# Minibinder edits against a Bacteroidales START-like domain-containing protein

Target sequence: MTKEKISHEYNLRTTISLTHMWQYFHTEDGLGTWFADKVISKNGIYEFFWGNTSQKAKILHKTQQFSVRFHWIDDEEETTYFQFKLERDDITNVVTLTITDFSYPDEREDTIQLWNTQLEKLRRTIGL

Starting binder sequence: MAELDPEEYEIVREIAERHNVSFEALLAFVREHQYPPREGPESEEERERERENLYIFVMFSVRRFPRLDEQ

A model of the two together, with the target as the first chain:
Amino acid sequence: MTKEKISHEYNLRTTISLTHMWQYFHTEDGLGTWFADKVISKNGIYEFFWGNTSQKAKILHKTQQFSVRFHWIDDEEETTYFQFKLERDDITNVVTLTITDFSYPDEREDTIQLWNTQLEKLRRTIGL
Amino acid sequence: MAELDPEEYEIVREIAERHNVSFEALLAFVREHQYPPREGPESEEERERERENLYIFVMFSVRRFPRLDEQ
Repeated sequence: MTKEKISHEYNLRTTISLTHMWQYFHTEDGLGTWFADKVISKNGIYEFFWGNTSQKAKILHKTQQFSVRFHWIDDEEETTYFQFKLERDDITNVVTLTITDFSYPDEREDTIQLWNTQLEKLRRTIGL
Repeated sequence: MAELDPEEYEIVREIAERHNVSFEALLAFVREHQYPPREGPESEEERERERENLYIFVMFSVRRFPRLDEQ
């Protein structure tokens, strides 16, 4: 069984600019408000803490088009990643967040629910 | 060395069962990635936060483990 790419879109109605929203997805402080309890980064390696546990990911790509991609260092399948990509429609005041991840096909729903849980924390953090 | 409490064991067991991976392997991984065990009494709020953190950690980790019995 092979892990497959999963992409899921989240629409956030907000007047928050892309530049401000972007800080939540690539900075230590921003990610530490919702994705993890604490985030430390050095030389492209991010360490995400949940209580007294942690996991490390390396950054693969970060662009001026508000996209950042990580690979979990402990994942032996070297082609996997998770990615945040942001787009904003200024007419509708909707920011679309696309989360891409990899999971086994029979774990697709659990993976989506995990990201939904984490995104609920983001919504609370930014007041949505 | 502190041990996982019954509720924490259940979190790991349920995730291992749902994802068809070895409970023993996943449990060992959790123990190896916990930094100094916390001792003494904790508030219920702190216990709930600890359970939530463990769940998130395990869910982001479980996909690295091979599936049991794919025959």

All structures and outcomes described here are computational predictions, not measurements.

## Round 1: N53F and R67F

With N53F and R67F, the binder ranks far worse than the starting design, which remains the best design so far. Originally, binder Asn53 in helix 3 hydrogen-bonds to target Asp37 and rests against Trp50 and Gly51, while binder loop residue Arg67 lies on target Tyr104 and forms salt bridges with Asp106 and Glu107. Phenylalanine can supply neither polar interaction, a plausible reason why no reliable complex emerges.

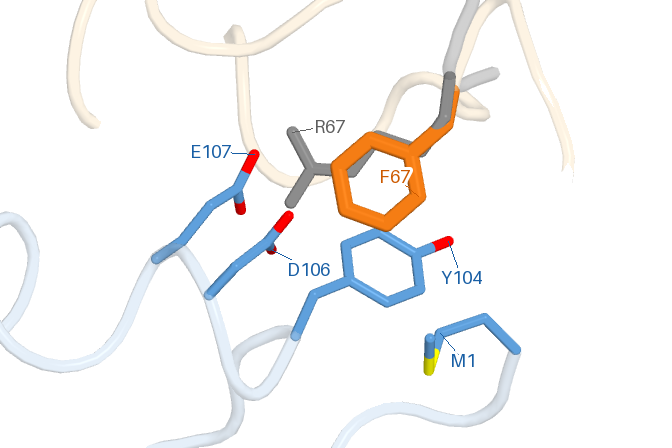
R67F near target Tyr104, Asp106 and Glu107, with the old side chain gray, the new one orange and target residues blue. Throughout, dashed lines are the polar contacts of just the one model drawn; a bond that most other predictions lack is treated as absent in the text.

## Round 2: H33Y and R67Y

H33Y and R67Y are predicted to be severely damaging and are dropped. Binder His33 in helix 2 only grazes the target, so it has few contacts to lose. Tyr67, however, lacks the charge that complements target Asp106 and Glu107. The edited binder cannot be placed with confidence, leaving each edit's share uncertain.

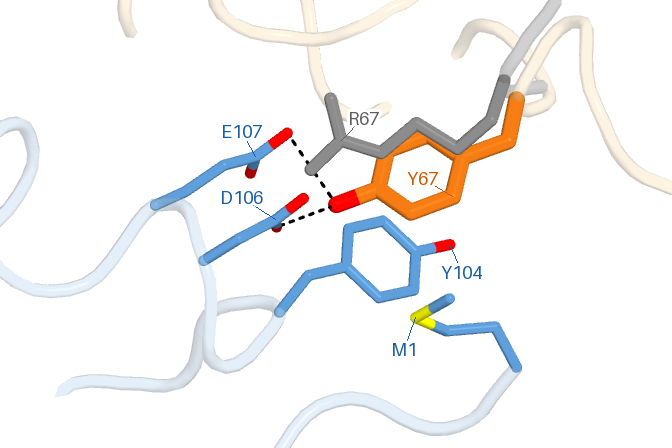
R67Y beside target Tyr104, Asp106 and Glu107.

## Round 3: E52D and R67F

The pair E52D and R67F ranks worse, so the starting design stays. Binder Glu52 in helix 3 only brushes target Lys121, and neither Asp52 nor Phe67 keeps a lasting target contact. The lost salt bridges of binder Arg67 are the likelier cost.

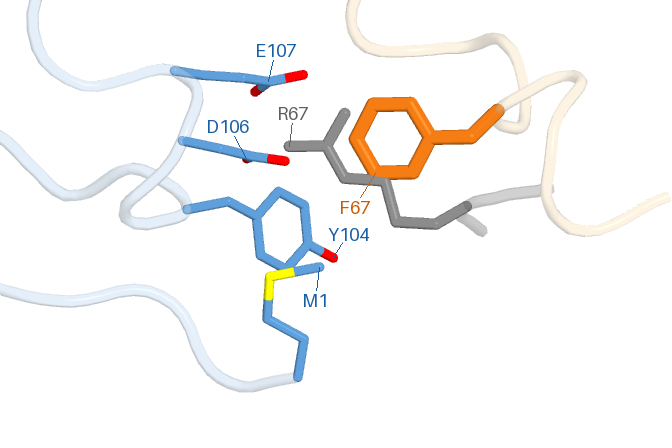
R67F with target Met1, Tyr104, Asp106 and Glu107.

## Round 4: H33R and R63Q

H33R and R63Q are predicted to be strongly advantageous, giving a new best design so far. Binder Arg33 forms a salt bridge with target Asp74 and a backbone-to-backbone hydrogen bond with Ser54.

In helix 3, binder Arg63 had paired with target Asp101 and hydrogen-bonded to the Phe102 backbone. Gln63 instead hydrogen-bonds to target Ser103, Glu107, Thr111 and the Tyr104 backbone, keeping the backbone bond to Lys3. Its amide both donates and accepts hydrogen bonds, which probably suits this polar site. Either edit may drive the gain, which comes although binder Arg18 and His19 let go of target Asp110.

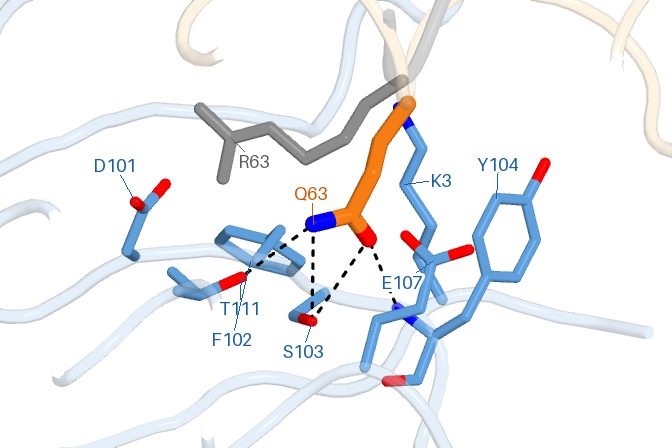
R63Q among target Asp101, Ser103, Tyr104, Glu107 and Thr111.

## Round 5: E52W and R64Y

Adding E52W and R64Y makes the design rank far worse, and both are discarded. Binder position 52 trades what is now a salt bridge with target Lys121 for packing on Thr117. In helix 3, binder Tyr64 keeps the arginine's contacts with target Gln55, Trp72 and Asp75 and adds Asp74, but offers these aspartates no positive charge. The bulky rings may also shift the binder, as its Arg33 and Gln63 lose hydrogen bonds to target Ser54 and Ser103, respectively.

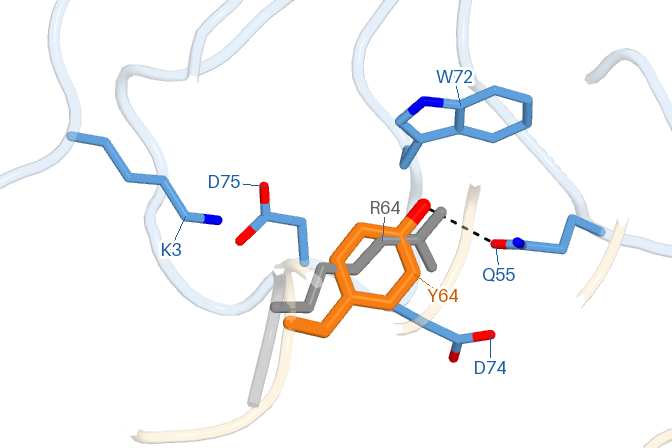
R64Y near target Gln55, Trp72, Asp74 and Asp75.

## Round 6: M59I and Q63E

M59I and Q63E rank far below the best design so far and are not kept. No dependable binding arrangement is predicted. Binder Met59 in helix 3 had rested on target Leu114, where branched isoleucine may fit less well. Glu63 replaces a hydrogen-bond donor with a negative charge, probably unwelcome near target Glu107.

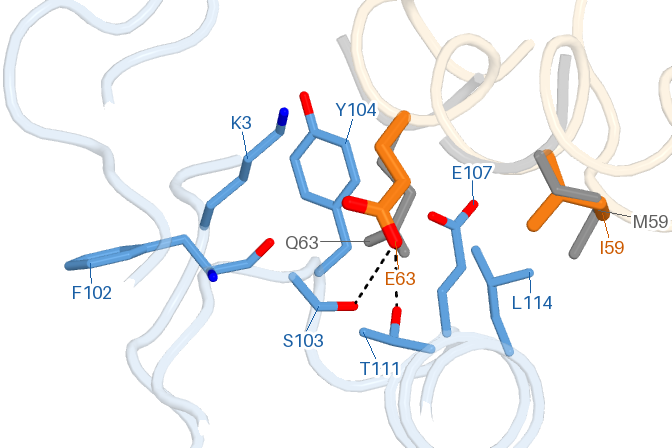
Q63E and M59I with target Ser103, Glu107, Thr111 and Leu114.

## Round 7: F60W and Q63E

F60W with Q63E is predicted to be highly damaging and is set aside. Binder Phe60 in helix 3 sits among target Phe35, Trp50, Leu114, Trp115 and Gln118. Tryptophan stays in this largely hydrophobic pocket, exchanging Gln118 for Trp72. Binder Glu63 loses the glutamine's hydrogen bonds and lies close to target Glu107. Repulsion there could explain both Q63E results, although Trp60 may also contribute.

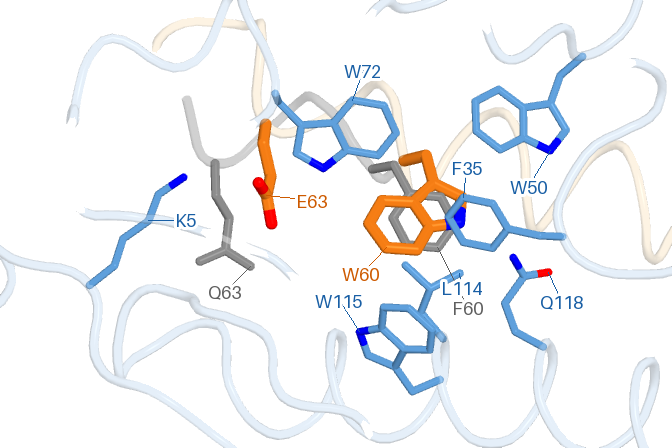
F60W and Q63E, shown with target Phe35, Trp50, Trp72, Leu114 and Trp115.

## Round 8: H19K and Q63I

The design carrying H19K and Q63I ranks far worse and goes no further. In helix 1, binder Lys19 replaces the histidine's hydrogen bond to target Glu107 with salt bridges to Glu107 and Asp110. Binder Ile63 packs against target Asp110 and Thr111, but its side chain cannot hydrogen-bond, and binder Arg64 loses its bond to target Gln55. The new salt bridges apparently cannot compensate.

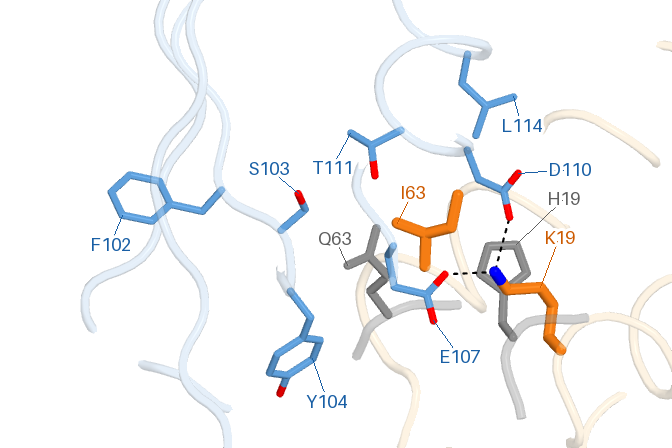
Q63I and H19K near target Ser103, Glu107, Asp110 and Thr111.

## Round 9: H19N and Q34A

A large drop in rank follows H19N and Q34A, and neither is retained. Binder Asn19 touches target Glu107 without hydrogen-bonding to it, and Ala34, in a binder loop, scarcely reaches target Thr53, on which the glutamine rested. Binder Gln63 also loses its bonds to target Ser103 and Tyr104, suggesting that shortening these side chains loosens the wider interface.

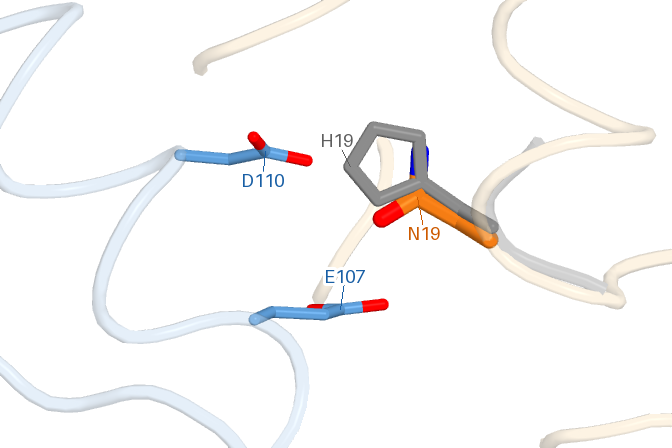
H19N beside target Glu107 and Asp110.

## Round 10: Y35H and P37L

Y35H and P37L rank better, and both join the best design so far. In the binder loop, His35 gives up the tyrosine's hydrogen bond to target Glu47, keeps its contact with Phe49 and backbone bond with Asn52, and gains packing on Thr53 and a hydrogen bond to Ser54. Binder Leu37 reaches target Asn52, whereas proline made no stable contact. Together they probably fit the loop more closely to this target strand and its adjoining turn.

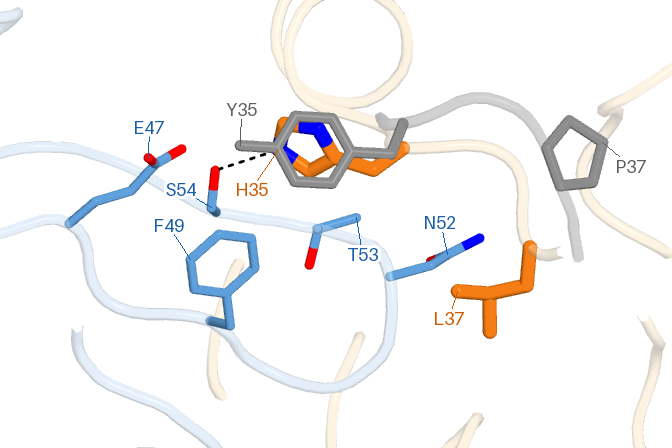
Y35H and P37L with target Glu47, Phe49, Asn52, Thr53 and Ser54.

## Round 11: Q34A and S61A

Q34A and S61A are predicted to be damaging and are left behind. Binder Ala34 again sheds most contact with target Thr53, and Ala61 in helix 3 lacks the hydroxyl that bonded to target Gln55. Binder Gln63 also loses its bond to target Glu107. A new backbone bond from binder Phe57 to target Gln55 seems insufficient to offset this.

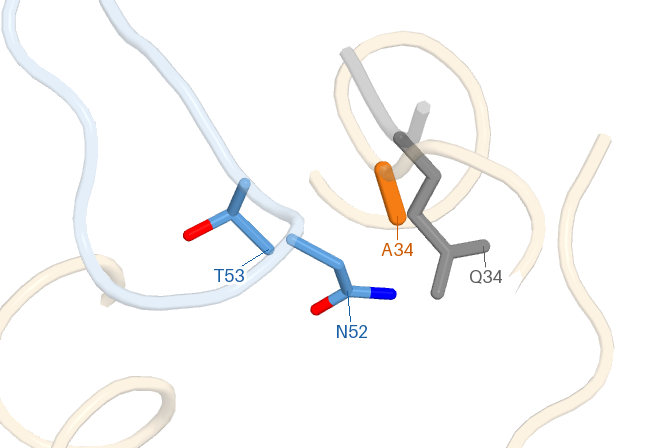
Q34A next to target Asn52 and Thr53.

## Round 12: F57Y and R64N

With F57Y and R64N, the design ranks far worse, so both are rejected. Binder Tyr57 in helix 3 covers target Trp50, Thr53, Ser54 and Gln55 as phenylalanine did, with no hydrogen bond for its added hydroxyl. Shorter, neutral binder Asn64 leaves target Gln55 and Trp72 for Asp74 and the Asp75 backbone. Binder Arg33 and Gln63 lose bonds to target Ser54 and Ser103, respectively, hinting at a shifted fit.

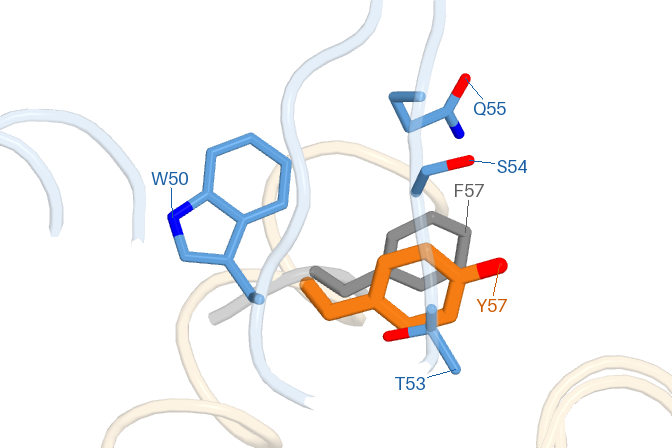
F57Y against target Trp50, Thr53, Ser54 and Gln55.

## Round 13: I56L and R64N

I56L combined with R64N ranks worse and is not adopted. Binder Leu56 in helix 3 preserves the isoleucine's contacts with target Trp50 and Gln118. Binder Asn64 holds target Gln55 this time but still misses Trp72, while binder Gln63 loses bonds to target Ser103 and Tyr104. Both R64N results suggest that arginine's reach and charge matter here.

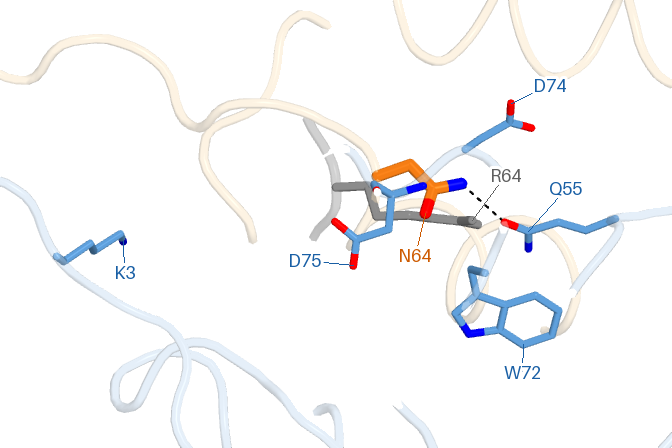
R64N among target Gln55, Trp72, Asp74 and Asp75.

## Round 14: N53S and I56T

N53S and I56T are predicted to be tolerated, with rank essentially unchanged, so the best design so far stands. Binder Ser53 preserves the hydrogen bond to target Asp37, and both new residues still touch target Trp50. The lost contacts with target Gly51 and Gln118 appear dispensable.

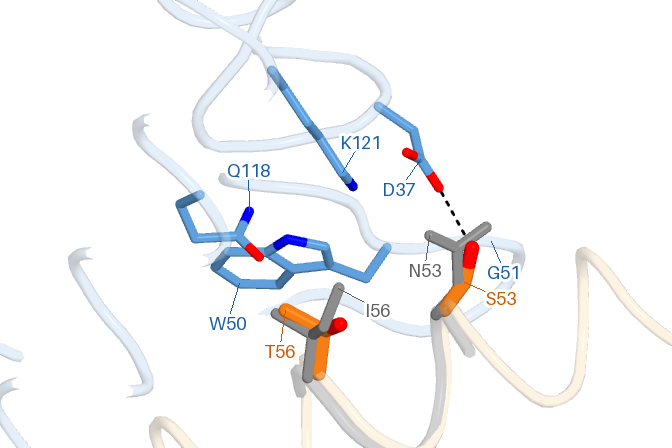
N53S and I56T near target Asp37, Trp50, Gly51 and Gln118.

## Round 15: E14A and I56T

E14A and I56T rank about level with the best design so far and are not carried forward. Binder position 14 in helix 1 makes no persistent target contact with either side chain. Binder Thr56 again keeps target Trp50 without Gln118, and binder Arg18 regains its salt bridge to target Asp110 with no evident benefit.

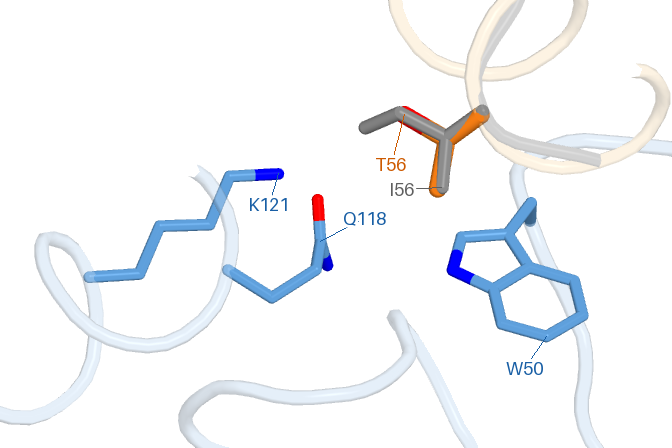
I56T with target Trp50, Gln118 and Lys121.

## Round 16: F57S and S61G

F57S and S61G are predicted to be very damaging and are dropped. Binder Ser57 still touches target Trp50 and hydrogen-bonds to Thr53 and, through its backbone, Gln55, but cannot cover the strand as the ring did. Binder Gly61 loses the hydrogen bond to target Gln55 and may destabilize helix 3. Binder Gln63 also loses bonds to target Ser103 and Tyr104.

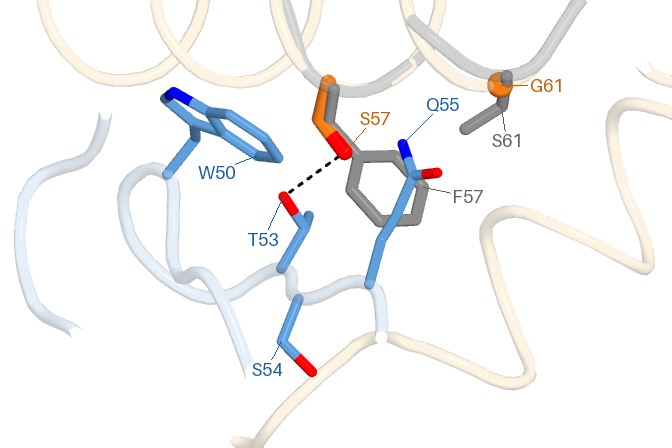
F57S and S61G beside target Trp50, Thr53, Ser54 and Gln55.

## Round 17: F29N and F65W

The edits F29N and F65W rank far worse and are discarded. In helix 2, binder Asn29 hardly reaches target Asp74, against which phenylalanine packed. Binder loop residue Trp65 loses the original ring's faint contact with target Tyr104. Such small contact changes do not explain the drop; disturbed packing within the binder is one possibility.

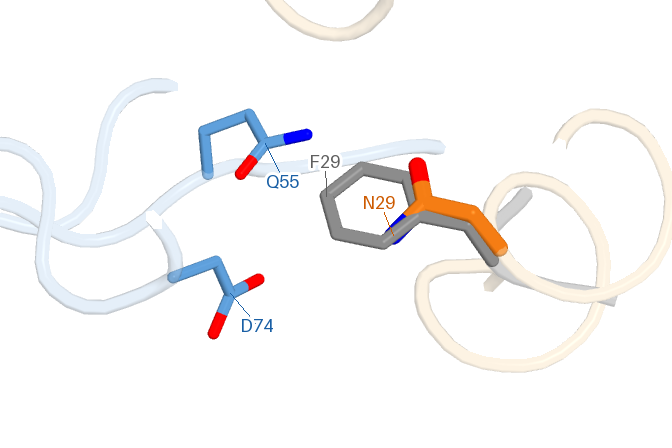
F29N near target Gln55 and Asp74.

## Round 18: F65Y and R67K

F65Y and R67K leave the design ranking far worse, and neither is kept. Binder Tyr65 skims target Tyr104 as before. Binder Lys67 retains the salt bridge to target Glu107 but loses Asp106 and Tyr104, and binder Gln63 loses its bond to target Glu107. Arginine's broad, flat guanidinium group may provide more than charge alone, though Tyr65 could share responsibility.

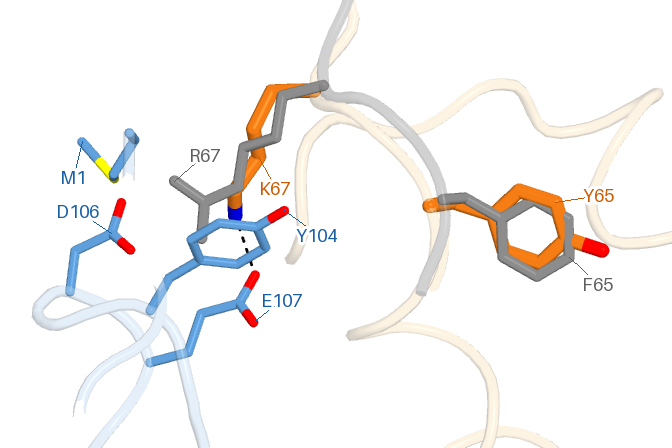
R67K and F65Y with target Tyr104, Asp106 and Glu107.

## Round 19: E52V and F60D

E52V and F60D are predicted to be severely damaging and are rejected. The model finds no convincing complex. Binder Glu52 has no consistent target contact in the best design so far, so the likelier cause is Asp60, which substitutes a small charged group for the ring filling the target's hydrophobic pocket.

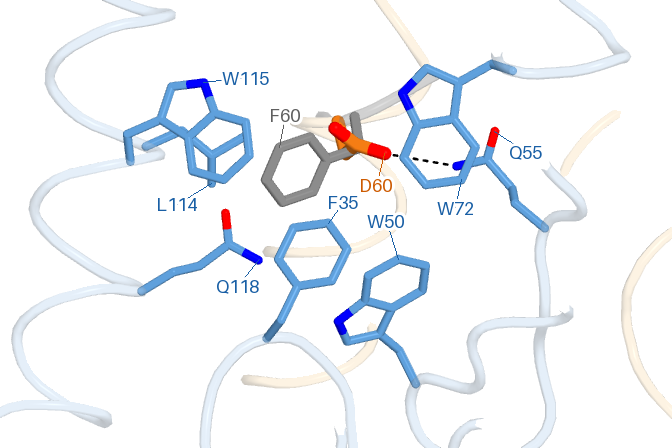
F60D amid target Phe35, Trp50, Leu114, Trp115 and Gln118.

## What the predictions favor

The overall best design comes from round 10 and carries H33R, Y35H, P37L and R63Q. It ranks far better than the start, and its interface is predicted with confidence.

Final binder sequence: MAELDPEEYEIVREIAERHNVSFEALLAFVRERQHPLREGPESEEERERERENLYIFVMFSVQRFPRLDEQ

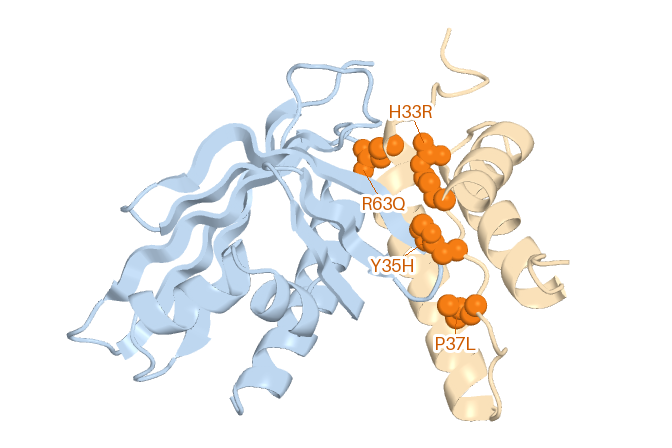
The final complex, with the target pale blue, the binder pale orange and side chains that differ from the start as orange spheres.

Because edits come in pairs, individual preferences are inferences. The predictions favor a hydrophobic center on binder helix 3, with Phe60 in the pocket of target Phe35, Trp50, Leu114 and Trp115, Phe57 over the Thr53 to Gln55 strand, and Met59 on Leu114. Binder position 56 accepts threonine, and position 53 suits a small hydrogen-bond donor facing target Asp37.

Around this center, they favor neutral binder Gln63 among target Ser103, Glu107 and Thr111, and binder arginines at 33, 64 and 67 facing target Asp74, Asp75 and the Asp106/Glu107 pair, respectively. Binder His19 and Ser61 supply hydrogen bonds to target Glu107 and Gln55, while binder Gln34, His35 and Leu37 fit along target Asn52 to Ser54.

The predictions argue against acidic or aliphatic residues at binder position 63, charge at 60, replacing Arg64 or Arg67, and altering Phe29 or Phe65. Extra contacts with target Asp110 do not appear to repay the loss of binder Gln63's hydrogen bonds.